# Substitutions in a minibinder against an Mrp-family ATPase

The target was the Fe-S cluster-containing, Mrp-family chromosome partitioning ATPase from Litoreibacter.

Target sequence: MEHIPNTDELLRAAQRESTQGTDPVSSTPISDPSKSWLRLTETTLDPVALSRHHIKSAKPSPQSAPYDQLRTRMLSHMRAAGHKRVAITAPTRGCGSSTVTANLALSLARQSDLRVMVLDLNLRHPSLIRLFDLHAAGPRFSVLLGHRRNFDSTCLRIGDNLGLSLNPTPMDDAAERLAHAKTAALLDHIDRDFAPDITLLDLAALSPMDDAVAGLALADCALLVARADVSTRADVDIAERTIAEHSTCLGVVLNGCRHHGKGGA

Starting binder sequence: MKRKRKFFIIDNSAELDEVASYLLENFGVGFYSVDGKKKAVFLTDDGRFQFPDADKEEFAAYLAKYLKKAEEE

The predicted pose of the binder on its target:
Amino acid sequence: MEHIPNTDELLRAAQRESTQGTDPVSSTPISDPSKSWLRLTETTLDPVALSRHHIKSAKPSPQSAPYDQLRTRMLSHMRAAGHKRVAITAPTRGCGSSTVTANLALSLARQSDLRVMVLDLNLRHPSLIRLFDLHAAGPRFSVLLGHRRNFDSTCLRIGDNLGLSLNPTPMDDAAERLAHAKTAALLDHIDRDFAPDITLLDLAALSPMDDAVAGLALADCALLVARADVSTRADVDIAERTIAEHSTCLGVVLNGCRHHGKGGA
Amino acid sequence: MKRKRKFFIIDNSAELDEVASYLLENFGVGFYSVDGKKKAVFLTDDGRFQFPDADKEEFAAYLAKYLKKAEEE
């Protein structure tokens, strides 16, 4: 069996058939973000699970302070440049970039007048659903199944202003899906219909696969998460050059800088 | 044209300003603050970023070593 339609082809064929009979005469205007946010399924986060996964930024504390400072400086640079989409990536695996994404998202969401959207685009090795402990709350598996209706039905809202688009199932074709025109169209749909002030794109590490490189084209800028006692200057230099070829590097986050034995917190 | 690299430090309630970032990038030593005390961040001989429990005097000695090396070029 040689020519089997992929998931996107099947979904588009089904959507084309269903939309031809639809009459939107009485529908709400597309560009009303407040209504779009209210339609998202609401859920809550378990503070015990967050603590177990080193997600410290749900409430202001000494432990959230570095993320709060990162938030403030990042927003300042992004606002000055007119940037709204920031990628979070790392030179190599194991630098804690998804933990930075989760903490930064919660820190941002504490500013109640910001709309914060988070997309798990580490499609090969998605981790945000585990870090947020939301396996049971996500009825859909992939943000990249194409249509805006699929995103609208699977994105979760935390409180009034944080949207989480999570993926529980790994994909072997991560780079190809990120490069697909449907992915760019999905991000444009999110911008138009949800109007986030900031969108965090959680990407894979830049090495060894090209997944994160494929995702950088979707972002206005990037943060590079390096790990203390692991990452080298050469790792950072290579990664920063790669980011500059496809986007703009906001800077390097030095993660994992705790002194062992000083109370663990 | 030289690239300017900004560092953001996580998990130590620390802040690394632009001068400290420049020193770290060019001389392998920078500062961060913990509870009002300045501490150093180093590049080790194998090029890793390290945050030892170094004090002000260790930082000054490390910086002096790098500044001497730069002048001799």

All structures and outcomes described here were computed, so the rankings reflect predictions rather than measured affinities.

## 1. Positions 12 and 49

Changing binder asparagine 12 to aspartate and phenylalanine 49 to tyrosine made the modelled interaction far stronger, and this design became the parent for subsequent substitutions. Tyr49, on the binder's fifth strand, kept the backbone hydrogen bonds to target Asp229 and Ser231 and the packing against Thr232, Arg233, Val236 and Leu254. Binder Asn12 had grazed target Pro66, whereas Asp12 had no steady partner. Packing between binder Phe8 and target Gly251, and between binder Ile9 and target Leu254, disappeared. These contacts did not explain the gain, and neither substitution could be credited alone.

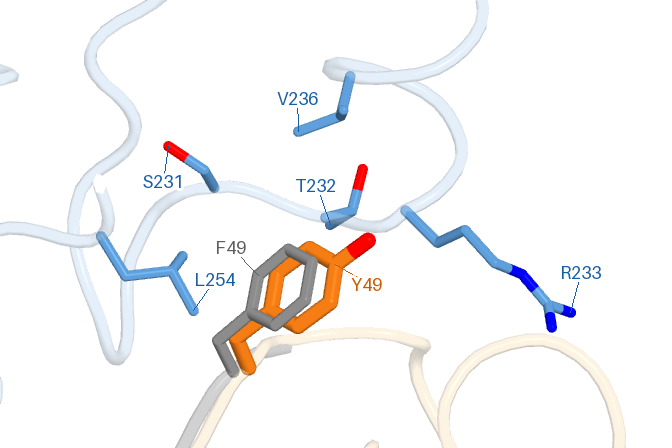
Phenylalanine 49 to tyrosine, with the old side chain gray, the new one orange, and target Ser231, Thr232, Arg233, Val236 and Leu254 blue. Only one of the repeated predictions is pictured each time, with dashes for its possible hydrogen bonds; the description keeps to bonds found in a majority of the models.

## 2. Position 5

The substitution of arginine 5 to histidine ranked worse than the parent. Both residues lay against target Val236, Glu240 and Val252, but arginine formed salt bridges with Asp237 and Glu240 on a target helix, while histidine offered a hydrogen bond to Asp237. A shorter, mostly neutral side chain probably suited this acidic patch less well.

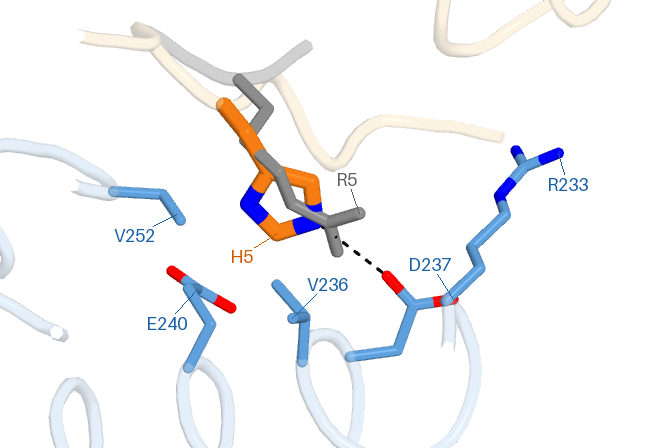
Arginine 5 to histidine, beside target Val236, Asp237, Glu240 and Val252.

## 3. Positions 46 and 53

With aspartate 46 changed to glutamate and aspartate 53 to leucine, the design was predicted to bind far worse. In the parent's loops, Asp46 had brushed target Thr232 and Asp53 had rested against target His259. The variant could not be placed reliably, leaving its contacts unknown. Leucine may have been a poor neighbour for the polar histidine, although the two effects were not separated.

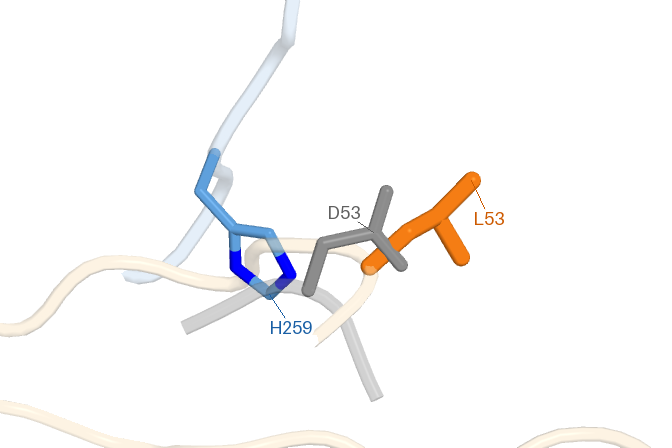
Aspartate 53 to leucine, overlaid on the parent's pose near target His259.

## 4. Positions 49 and 52

Tyrosine 49 to threonine, combined with proline 52 to tyrosine, greatly weakened the modelled interaction. No dependable complex emerged. Threonine was probably too small to cover the target surface around Val236 and Leu254 as the ring had. Binder Pro52 had made no lasting contact, but its replacement could also have loosened its loop.

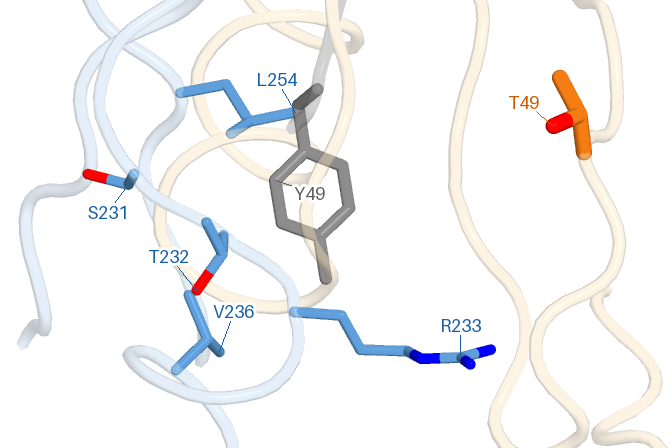
Tyrosine 49 to threonine, overlaid on the parent's pose near target Thr232, Arg233, Val236 and Leu254.

## 5. Positions 15 and 43

A far worse ranking followed the change of glutamate 15 to arginine and leucine 43 to tyrosine. The parent's Glu15 had formed a salt bridge with target Arg73, and its Leu43 had packed against target Arg233. Charge repulsion at the first site or crowding at the second was plausible, but the variant's position was too uncertain to tell.

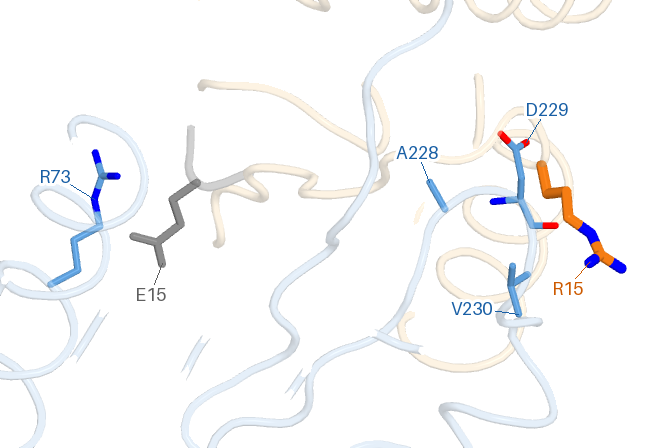
Glutamate 15 to arginine, superimposed on the parent's pose with target Arg73, Ala228, Asp229 and Val230.

## 6. Positions 3 and 10

Converting arginine 3 to methionine and isoleucine 10 to phenylalanine left predicted binding far worse, with no convincing arrangement of the chains. Methionine could not retain binder Arg3's salt bridge to target Asp237. Binder Ile10 had nestled among target Pro66, Tyr67, Leu70, Val253 and Asn255, where a rigid ring may have been too large. Either substitution could have been responsible.

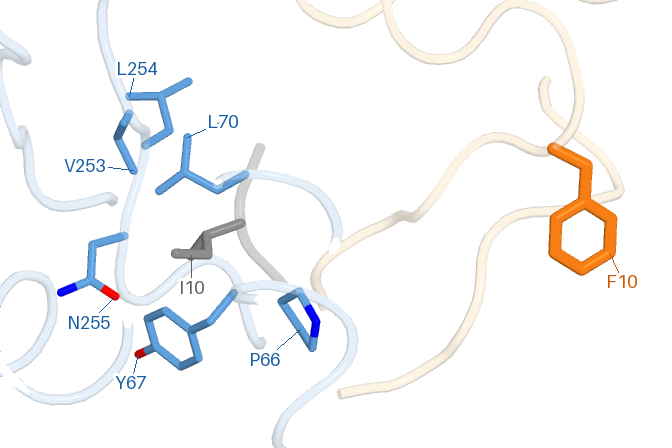
Isoleucine 10 to phenylalanine, overlaid on the parent's pose among target Pro66, Tyr67, Leu70, Val253 and Asn255.

## 7. Positions 8 and 48

The pairing of phenylalanine 8 to arginine with arginine 48 to tyrosine ranked far worse. On the binder's first strand, Phe8 had contacted target Gln69, Leu70 and Arg73 while its backbone paired with Val252 and Leu254. Arginine would have put a positive charge beside a hydrophobic residue and another arginine. Binder Arg48's contact with target Asp229 may also have mattered, and no reliable model was available to distinguish these explanations.

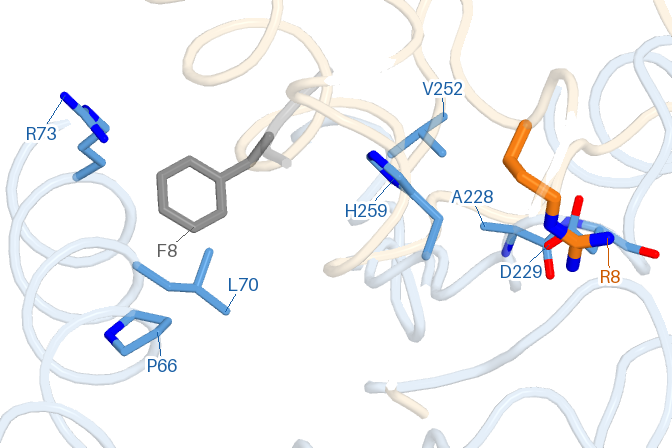
Phenylalanine 8 to arginine, laid onto the parent's pose near target Pro66, Leu70, Arg73 and Val252.

## 8. Position 10

Isoleucine 10 to leucine strengthened the modelled interaction and was carried forward. Leucine preserved the backbone hydrogen bond to target Leu254 and the packing with Pro66, Tyr67, Val253 and Asn255, but no longer touched Leu70. Neighbouring binder Ile9 regained contact with target Leu254. Moving the side-chain branch away from the backbone may have helped this segment settle without adding bulk.

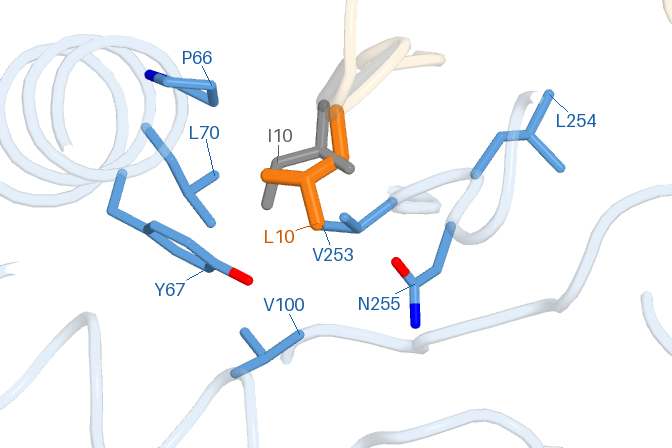
Isoleucine 10 to leucine, among target Pro66, Tyr67, Leu70, Val253, Leu254 and Asn255.

## 9. Positions 7 and 13

The design carrying phenylalanine 7 to tyrosine and serine 13 to glycine was predicted to bind better and became the parent. Binder Tyr7 covered target Val252 and Leu254, as phenylalanine had. Binder Ser13 had packed against target Gln69, whereas glycine only skimmed Gln69 and Pro66, and binder Leu10 lost its contact with that proline. The contacts offered no clear reason for the improvement, and the substitutions were not tested separately.

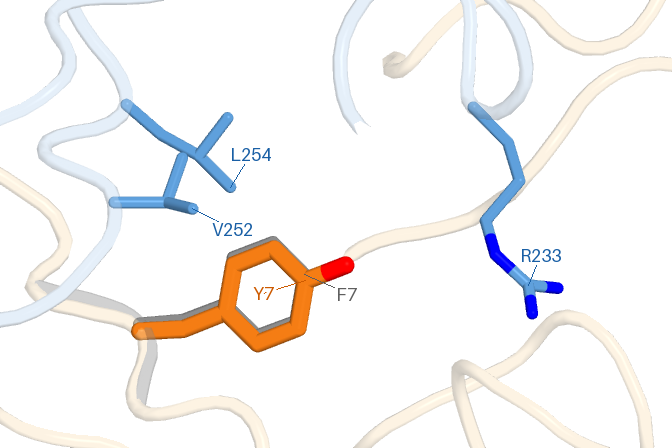
Phenylalanine 7 to tyrosine, beside target Arg233, Val252 and Leu254.

## 10. Position 47

Changing glycine 47 to aspartate made the modelled interaction far weaker. The glycine, on the binder's fifth strand, had shared a backbone hydrogen bond with target Arg233, while the variant found no well-defined placement. This pairing probably depended on a close approach or a backbone conformation that was difficult with a side chain present.

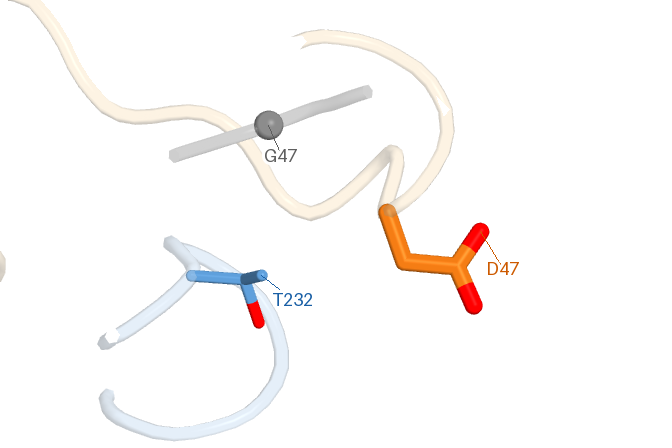
Glycine 47 to aspartate, overlaid on the parent's pose near target Thr232.

## 11. Positions 47 and 50

Glycine 47 to aspartate, now accompanied by glutamine 50 to serine, again ranked far worse and gave no trustworthy complex. Binder Gln50 had hydrogen-bonded to target Asp229. Since the aspartate alone had been enough for a large decline, this trial showed only that serine did not rescue it.

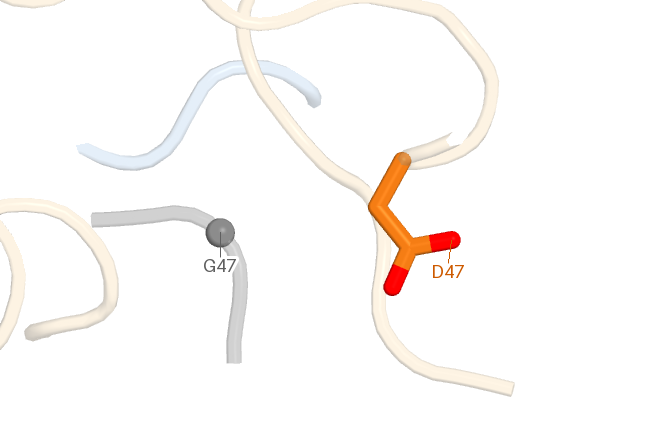
Glycine 47 to aspartate, overlaid on the parent's pose, with no target residue close enough to draw.

## 12. Position 51

Predicted binding fell sharply when phenylalanine 51 was changed to valine. From a binder loop, the ring had reached target Ala228 and Leu254. The variant's contacts could not be assigned, but valine was probably too short to span that patch, suggesting that reach mattered as well as hydrophobicity.

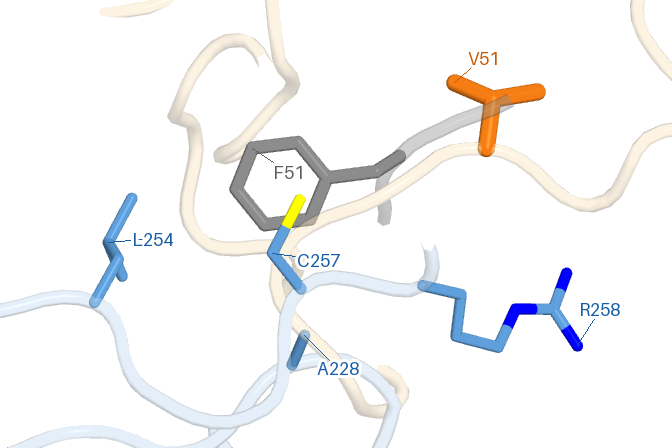
Phenylalanine 51 to valine, superimposed on the parent's pose with target Ala228, Leu254, Cys257 and Arg258.

## 13. Positions 15 and 49

Together, glutamate 15 to glutamine and tyrosine 49 to leucine ranked far worse. Binder Gln15 still touched target Arg73, but the salt bridge was gone. Binder Leu49 retained the backbone hydrogen bonds and the contact with target Leu254, yet lost the packing against Ser231, Thr232, Arg233 and Val236. New contacts, from binder Leu10 to target Pro66 and from binder Arg48 and Gln50 to target Asp229, did not compensate. The missing charge, the missing ring or both may have caused the decline.

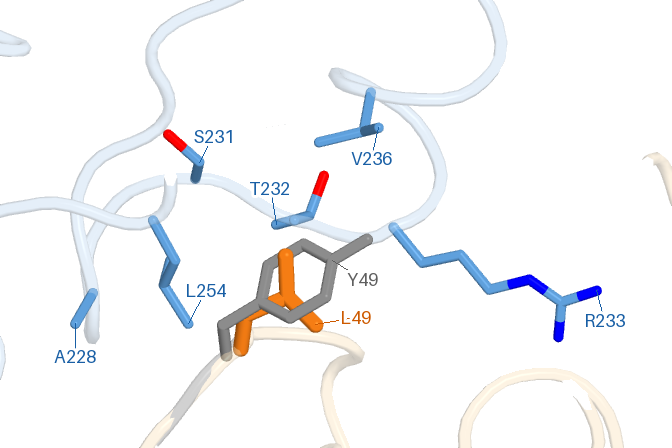
Tyrosine 49 to leucine, among target Ser231, Thr232, Arg233, Val236 and Leu254.

## 14. Positions 14 and 50

Alanine 14 to valine with glutamine 50 to serine left the ranking essentially unchanged, and the parent was retained. Binder position 14 had no persistent target contact in either form. Serine kept glutamine's hydrogen bond to target Asp229, and binder Arg48 gained contact with target Val230. A smaller polar residue therefore appeared adequate at position 50.

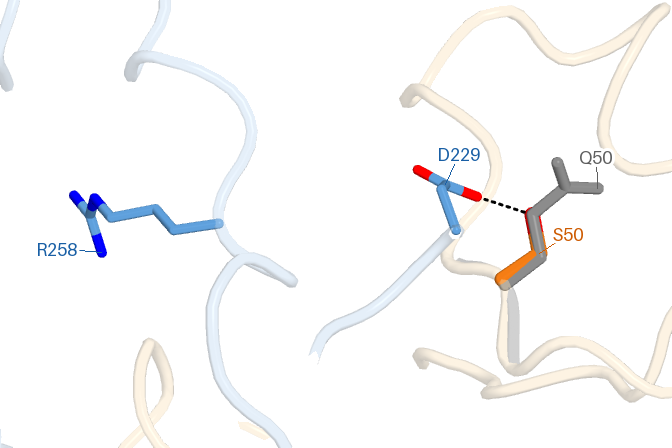
Glutamine 50 to serine, with target Asp229 and Arg258.

## 15. Position 35

The modelled interaction was about as strong after aspartate 35 was changed to asparagine, and the substitution was not kept. This loop position had no steady target partner before or after, which probably explained its tolerance. Binder Leu10 gained contact with target Pro66, and binder Asp11 a hydrogen bond to the backbone of target Arg258, without evident benefit.

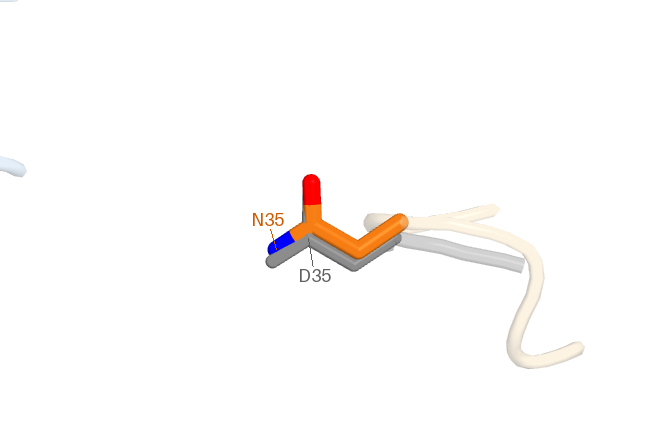
Aspartate 35 to asparagine, with no target residue near enough to show.

## 16. Position 49

On its own, tyrosine 49 to threonine gave far worse predicted binding, and the binder could not be positioned with confidence. The large decline seen in trial 4 could thus occur without the proline substitution. The likely cause was loss of the ring's broad coverage of target Ser231, Thr232, Arg233, Val236 and Leu254, consistent with leucine's reduced packing in trial 13.

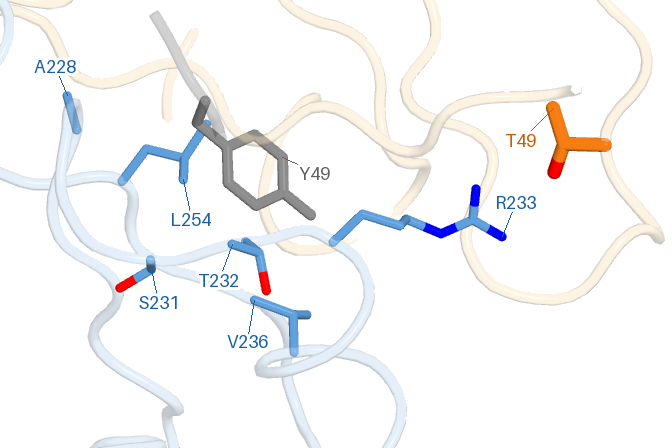
Tyrosine 49 to threonine, laid onto the parent's pose among target Ser231, Thr232, Arg233, Val236 and Leu254.

## 17. Position 47

Glycine 47 to serine ranked far worse than the parent, yielding no credible bound arrangement. Because serine is small and neutral, charge was unlikely to be the whole explanation for the aspartate result. Both outcomes suggested that the backbone pairing with target Arg233 relied on glycine's size or conformational freedom.

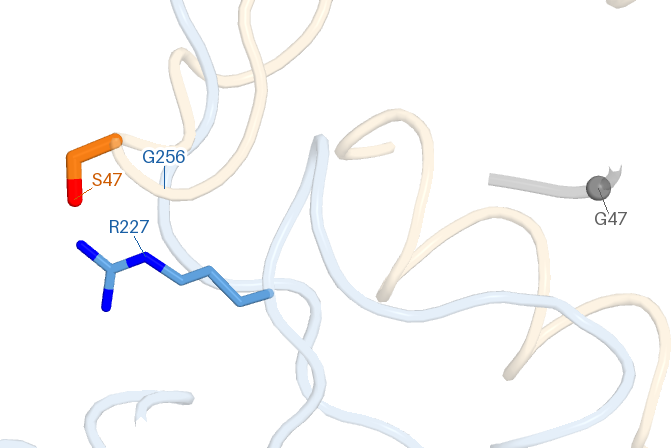
Glycine 47 to serine, overlaid on the parent's pose with target Arg227 and Gly256.

## 18. Positions 11 and 13

Changing aspartate 11 to glutamate and glycine 13 to lysine greatly weakened the modelled interaction and left the complex unresolved. The parent's Asp11 had hydrogen-bonded to the backbone of target Cys257, a geometry that the longer glutamate might have disturbed. Lysine may also have crowded target Pro66 and Gln69, where serine and glycine had both been accommodated. Neither effect was isolated.

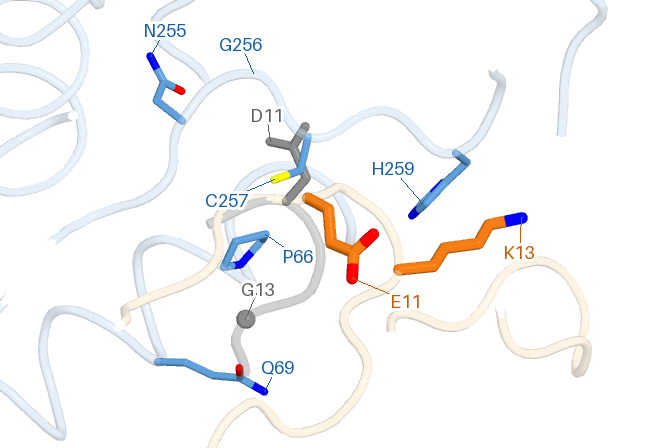
Aspartate 11 to glutamate and glycine 13 to lysine, with target Pro66, Gln69, Asn255, Cys257 and His259.

## The final design

The best design came from trial 9 and ranked far better than the start, with a confidently predicted interface. It carried phenylalanine 7 to tyrosine, isoleucine 10 to leucine, asparagine 12 to aspartate, serine 13 to glycine and phenylalanine 49 to tyrosine.

Final binder sequence: MKRKRKYFILDDGAELDEVASYLLENFGVGFYSVDGKKKAVFLTDDGRYQFPDADKEEFAAYLAKYLKKAEEE

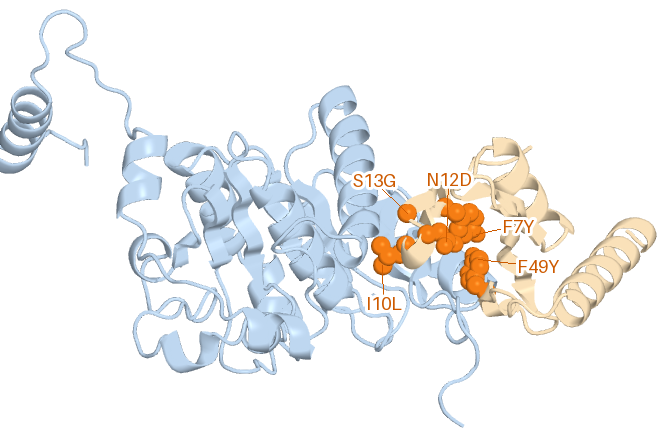
The final complex, with the target pale blue, the binder pale orange and the side chains that differ from the start as orange spheres.

## What the predictions favored

Two stretches of backbone pairing carried the modelled interface. In the first, binder Lys6, Phe8 and Leu10 hydrogen-bonded to the target strand at Val252 and Leu254. The favored design had aromatic rings at positions 7 and 8 covering largely hydrophobic surface, and leucine in preference to isoleucine at 10. In the second, binder Gly47 and Tyr49 paired with target Asp229, Ser231 and Arg233. Here the predictions favored glycine at 47 and large aromatic residues at 49 and 51, both reaching target Leu254.

Around this core, they favored arginine at binder position 5, facing target Asp237 and Glu240. Glutamate at 15, opposite target Arg73, aspartate at 11 and a small residue at 13 were supported only by paired substitutions. Binder Glu25's salt bridge to target Arg233 went untested, while positions 14, 35 and 50 tolerated the modest changes tried.

The clearest changes to avoid, according to the predictions, were adding a side chain at binder position 47, replacing the rings at 49 or 51 with small residues, and giving up the long, positively charged side chain at 5.